User: The target is a DRBM domain-containing protein from Russulaceae.

Target sequence: MADRDYPVVLNNLLQNHPSGNLSHNLHYTFTQEGPDNKATHIATAIYRGNPYGVGRGTSKSAARKNAAKATYEEFSRDGVPGTQA

Starting nanobody, numbered sequentially: QVQLQESGGGLVQAGGSLRLSCAASAALSDLIIVGWYRQAPGKERAAAAAAFSNGGTIAADSVKGRFTISRDNAKNTVYLQMNSLKPEDTAVYYCAAYFRYTSSYFYWGQGTQVTVSS

Predicted complex (target, then binder):
Amino acid sequence: MADRDYPVVLNNLLQNHPSGNLSHNLHYTFTQEGPDNKATHIATAIYRGNPYGVGRGTSKSAARKNAAKATYEEFSRDGVPGTQA
Amino acid sequence: QVQLQESGGGLVQAGGSLRLSCAASAALSDLIIVGWYRQAPGKERAAAAAAFSNGGTIAADSVKGRFTISRDNAKNTVYLQMNSLKPEDTAVYYCAAYFRYTSSYFYWGQGTQVTVSS
Repeated sequence: MADRDYPVVLNNLLQNHPSGNLSHNLHYTFTQEGPDNKATHIATAIYRGNPYGVGRGTSKSAARKNAAKATYEEFSRDGVPGTQA
Repeated sequence: QVQLQESGGGLVQAGGSLRLSCAASAALSDLIIVGWYRQAPGKERAAAAAAFSNGGTIAADSVKGRFTISRDNAKNTVYLQMNSLKPEDTAVYYCAAYFRYTSSYFYWGQGTQVTVSS
């Protein structure tokens, strides 16, 4: 079962966008919840200073993958923010 | 589905203060991330301040020391205290929040207008 590398997939969507390379607008922020030894990591994709997809996981890497997946799905469905007419 | 409703905007003189409210339809014990975002005429919406359930906060450089986020869990309401207001703070202010166990995206309010006159 292929587990798409959604941080790369999302970066490629932005990097190769017809409006030009938009990938520099994307960053991830992290927080966590729960007891120290059982924390759930929470990643948020920030695009042009605004929050979009949120992902949860047992590591920052897993949380980022899930945040990127949610963001990619939203941008694919609705367009990349700031590029719609 | 979570609904957010902002209130408390209005017209204020430069140097004045306002407190914005963001009432949530979900319990704030499930609130993980909350932020206030603002959009001035002709500009992109941008973050002003945010708070995290673990106690962390961030603020844009332009509002540091002037804006403070607080909450009242009994009323399911988040507040933005805005002090020493300047004309450049004029914008529509939105609250946006991520709640545990609801979705993989932020819920947004419809916005409240803040106008700061000289």

Expert: All structures and binding outcomes here are computed predictions, with no experiment behind them.

User: What is the net effect of swapping in F52L and Y98R?

Expert: The binder's Phe52 in CDR2 grazes target Thr31, and Tyr98 in CDR3 packs against target Val54. The prediction is a large net loss, with no reliable pose. Arginine's charge may suit that nonpolar contact poorly.

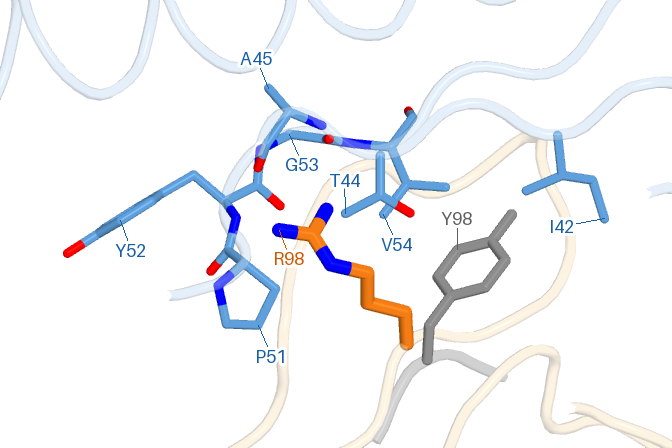
Y98R on the earlier pose near target Val54, with the old side chain gray, the new one orange and target residues blue. The close-ups each come from a single predicted structure, whose polar contacts are dashed; some don't hold up in repeat predictions, and the text doesn't count them.

User: Do F52Y and Y98E, at the same positions, improve binding?

Expert: No, predicted binding is far worse, and the placement is uncertain. Tyrosine preserves the ring at 52, so I suspect the charged glutamate beside target Val54, though neither swap is isolated.

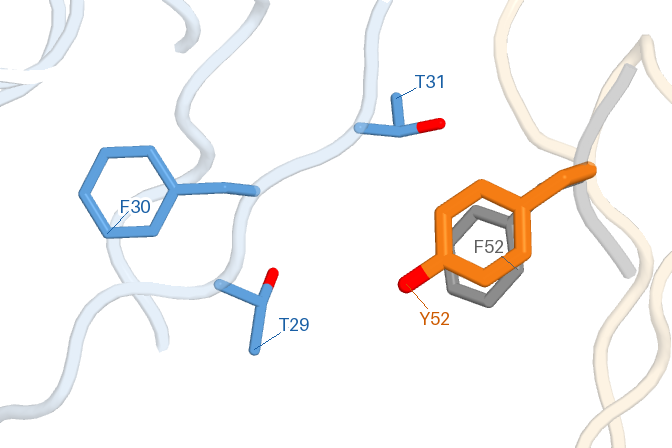
F52Y on the earlier pose, near target Thr29 and Thr31.

User: Would Y98M with S104L mature affinity?

Expert: Tyr98 rests on target Val54, and Ser104 in CDR3 makes a backbone-to-backbone hydrogen bond with that valine. Predicted affinity erodes sharply, and no convincing pose emerges. Methionine may not replace a ring's packing, or leucine may crowd the backbone pairing.

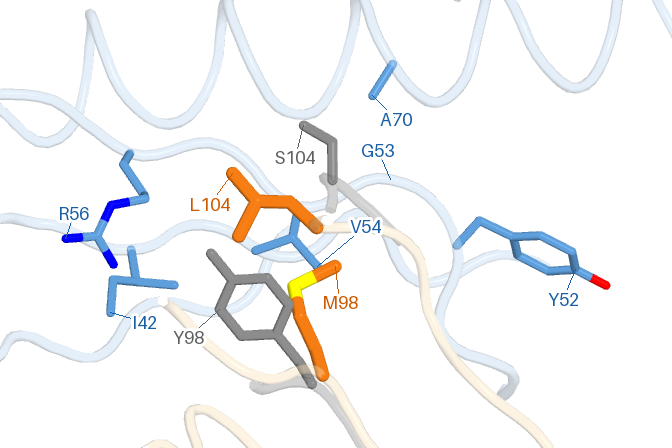
S104L and Y98M on the earlier pose, around target Val54 and Ala70.

User: If we make S104Y and Y105Q, do we lose affinity?

Expert: Ser104 bonds to target Val54, while Tyr105 brushes target Tyr52 and Glu74. Yes, predicted affinity falls steeply, leaving no dependable pose. A bulky ring at 104 might keep the backbones apart.

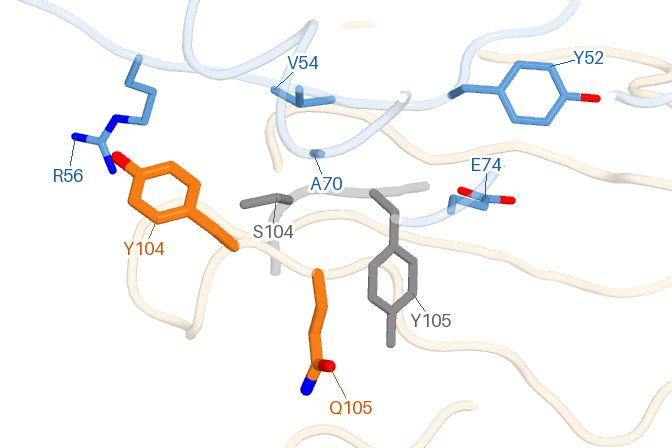
S104Y and Y105Q near target Tyr52, Val54 and Glu74.

User: What is the net effect of S104D with F106G?

Expert: Next to Ser104's backbone bond, Phe106 in CDR3 lies against target Thr44, Pro51 and Val54. A large loss is predicted, with the docking unresolved. Glycine offers no side chain to cover that patch, and aspartate adds charge nearby, so either could hurt.

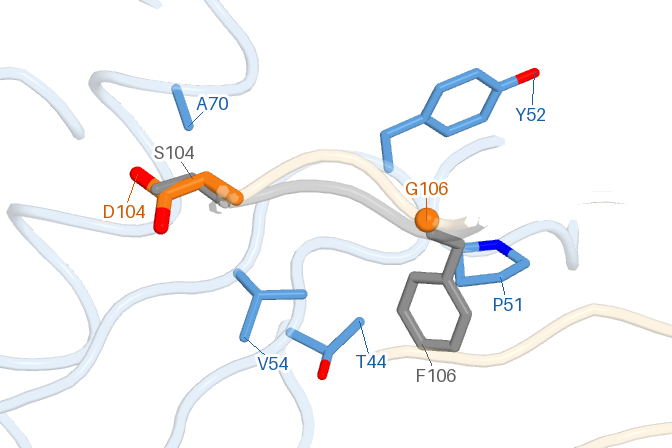
F106G and S104D on the earlier pose, by target Thr44, Pro51 and Val54.

User: Do T57I and Y101S make it bind better?

Expert: Neither Thr57 in CDR2 nor Tyr101 in CDR3 touches the target consistently. No, predicted binding is worse, with no trustworthy pose. The contacts don't explain this loss.

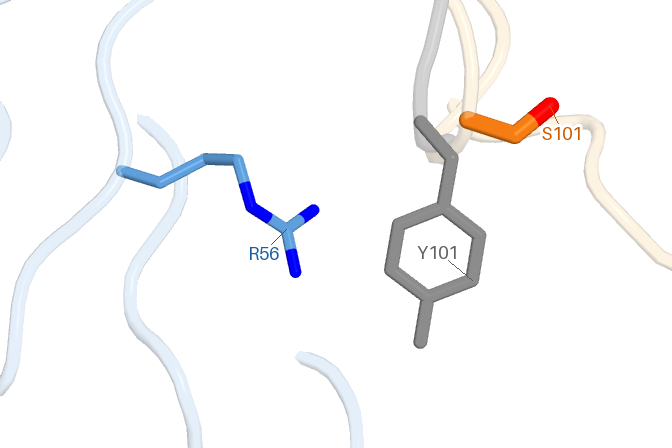
Y101S on the earlier pose, near target Arg56.

User: Would R100T with Y105I count as affinity-maturing?

Expert: Arg100 in CDR3 forms a salt bridge with target Glu33, and Tyr105 skims target Tyr52 and Glu74. No, modelled affinity erodes badly, and the pose is uncertain. Threonine cannot supply the positive charge, which is a plausible cause.

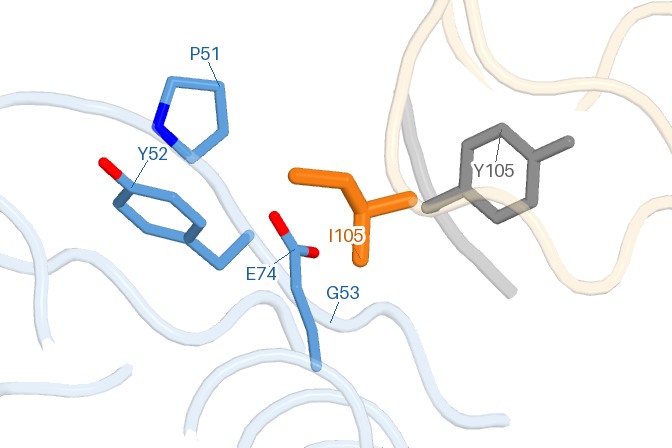
Y105I near target Tyr52 and Glu74.

User: Do we lose affinity with F52Y and S53N?

Expert: In CDR2, Phe52 lightly touches target Thr31, and Ser53 does the same with target Glu33. No, a large gain is predicted, and this variant becomes the working design. The binder's Tyr52 now packs against Thr31, while Asn53 has no consistent contact and the binder's Asn54 loses its hydrogen bond to Thr31. Closer ring packing may outweigh that loss, but the swaps share the credit.

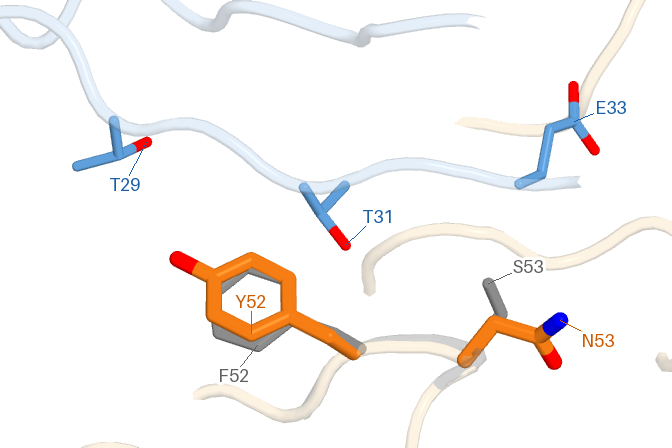
S53N and F52Y near target Thr31 and Glu33.

User: What is the net effect of adding G56N and Y105R?

Expert: Gly56 in CDR2 has no lasting contact, and Tyr105 just reaches target Tyr52. The prediction is a net gain, so both join the working design. Asn56 makes no steady contact either, and Arg105 grazes target Tyr52 and Val54. Such light touches leave the gain unexplained.

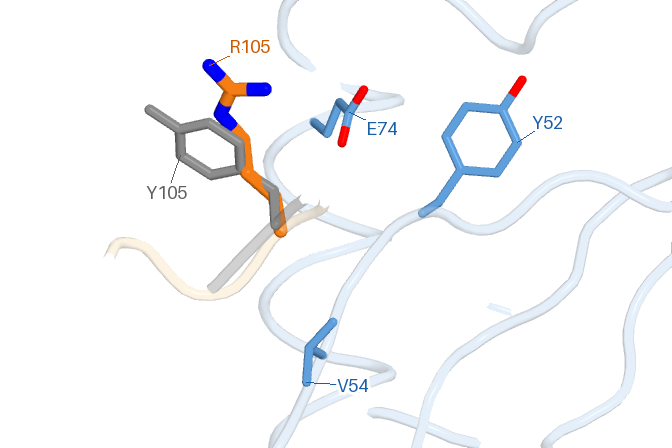
Y105R near target Tyr52, Val54 and Glu74.

User: Do R105L and F106K strengthen binding?

Expert: Arg105 brushes target Tyr52 and Val54, and Phe106 covers target Thr44, Pro51 and Val54. No, predicted binding is much weaker, without a credible pose. Lysine probably fits that largely nonpolar patch poorly, though losing Arg105 may contribute.

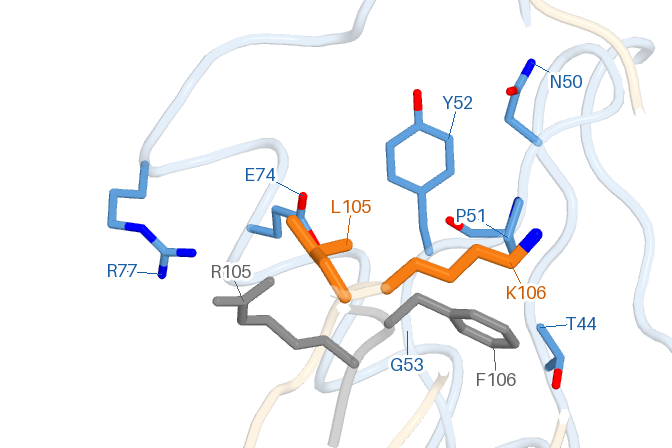
F106K and R105L on the earlier pose, near target Thr44, Pro51 and Tyr52.

User: Would T102R with S103G mature affinity?

Expert: Thr102 and Ser103 sit in CDR3 with no steady hold on the target. Yes, predicted affinity matures, and both swaps carry forward. The new residues also lack steady contacts. Glycine might ease the turn just before Ser104, but that is conjecture.

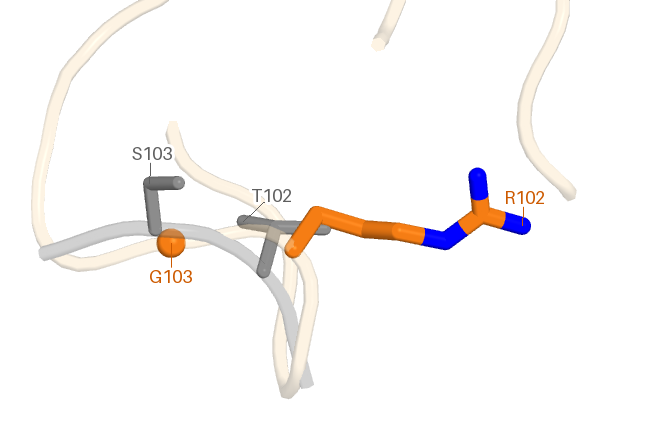
T102R and S103G, with no target residue close enough to draw.

User: If we make Y52F and R100G, do we lose affinity?

Expert: The binder's Tyr52 packs against target Thr31. Arg100 leans on target Glu33 and salt-bridges it, despite the like charge of target Arg56 nearby. Yes, predicted affinity plunges, and no reliable pose remains. Both variants lacking Arg100 suggest the bridge matters, though this one also undoes F52Y.

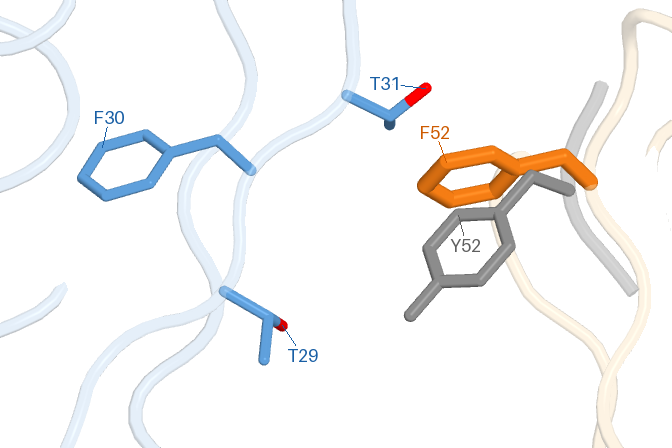
Y52F on the earlier pose, near target Thr29 and Thr31.

User: What is the net effect of I33P with S104T?

Expert: Ile33 in CDR1 rests against target Thr31, and Ser104 pairs with target Val54's backbone. A large loss is predicted, with the placement in doubt. Proline could distort CDR1, or threonine's branch could disturb the pairing.

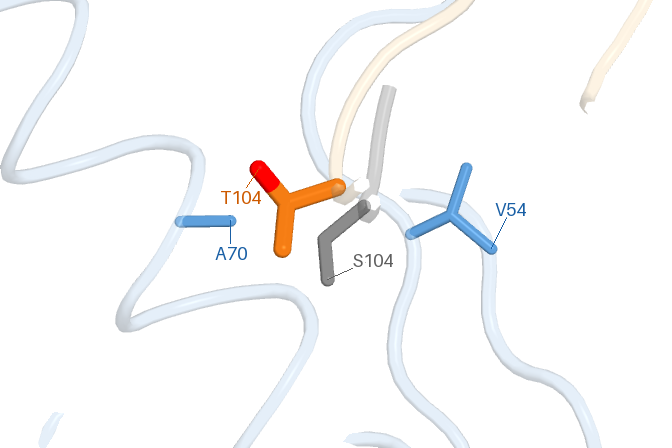
S104T near target Val54 and Ala70.

User: Do I32L and F106D improve binding?

Expert: Ile32 in CDR1 skims target Thr31, Glu33 and Ile42, while Phe106 sits on target Thr44, Pro51 and Val54. No, predicted binding is far worse, and the docking is unresolved. I32L is chemically mild, so trading a packed ring for a carboxylate seems the likelier cause.

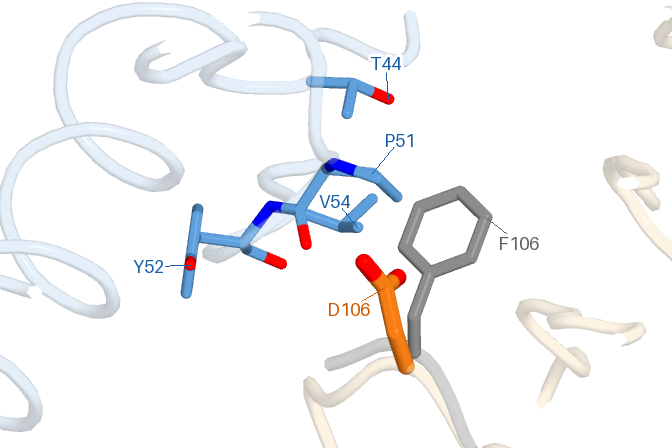
F106D on the earlier pose, by target Thr44, Pro51 and Val54.

User: Would N53L with Y98M be affinity-maturing?

Expert: In the working design, Asn53 now hydrogen-bonds to target Thr31 and the backbone of target Gln32, and Tyr98 still packs on target Val54. No, predicted affinity erodes severely, with no dependable pose. Leucine's side chain cannot hydrogen-bond, and methionine may pack less well than tyrosine.

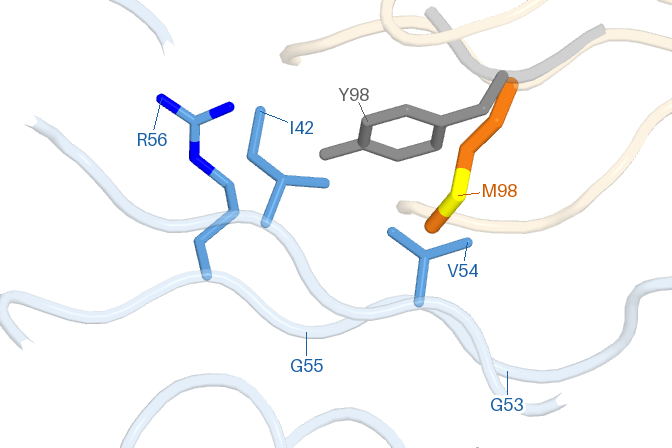
Y98M on the earlier pose, near target Ile42 and Val54.

User: Do we lose affinity with I33P and Y98F?

Expert: Ile33 lies against target Thr31, and Tyr98 against target Val54. Yes, a steep fall is predicted, and the pose is uncertain. Phenylalanine keeps the ring, which points toward proline disrupting CDR1, although the missing hydroxyl could matter too.

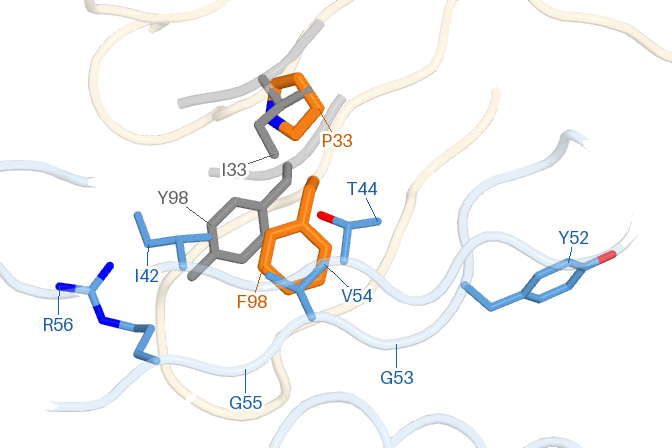
Y98F and I33P on the earlier pose, with target Ile42, Thr44 and Val54.

User: Which design comes out best?

Expert: The working design, carrying F52Y, S53N, G56N, T102R, S103G and Y105R. It is predicted to bind far better than the start, with a confidently modelled interface.

Final sequence: QVQLQESGGGLVQAGGSLRLSCAASAALSDLIIVGWYRQAPGKERAAAAAAYNNGNTIAADSVKGRFTISRDNAKNTVYLQMNSLKPEDTAVYYCAAYFRYRGSRFYWGQGTQVTVSS

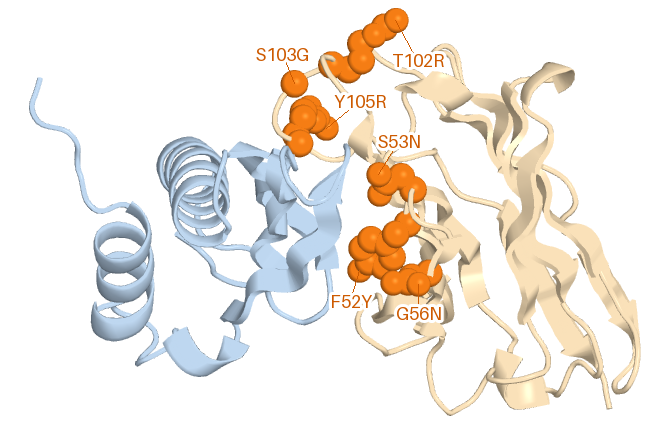
The final complex, with the target pale blue, the binder pale orange and the changed side chains as orange spheres.

User: What does this target want from a binder?

Expert: The predictions favor aromatic cover over its strand residues: the binder's Tyr98 on Val54, Phe106 on Thr44, Pro51 and Val54, and framework Tyr37 and Trp108 on Pro51. They also favor a small serine at 104, where the backbone pairs with target Val54.

Around target Thr31, they favor packing from the binder's Ile33 and Tyr52, plus hydrogen bonds from Asn53. The binder's Arg100 supplies positive charge for target Glu33. In the framework, which is never varied here, Glu44 salt-bridges target Arg48 and Arg45 hydrogen-bonds to target Asn50.

The predictions argue against charge at binder positions 98 and 106, glycine at 106, anything larger than serine at 104, proline at 33 and removing Arg100. Every swap comes paired with another, so these single-position preferences remain inferences.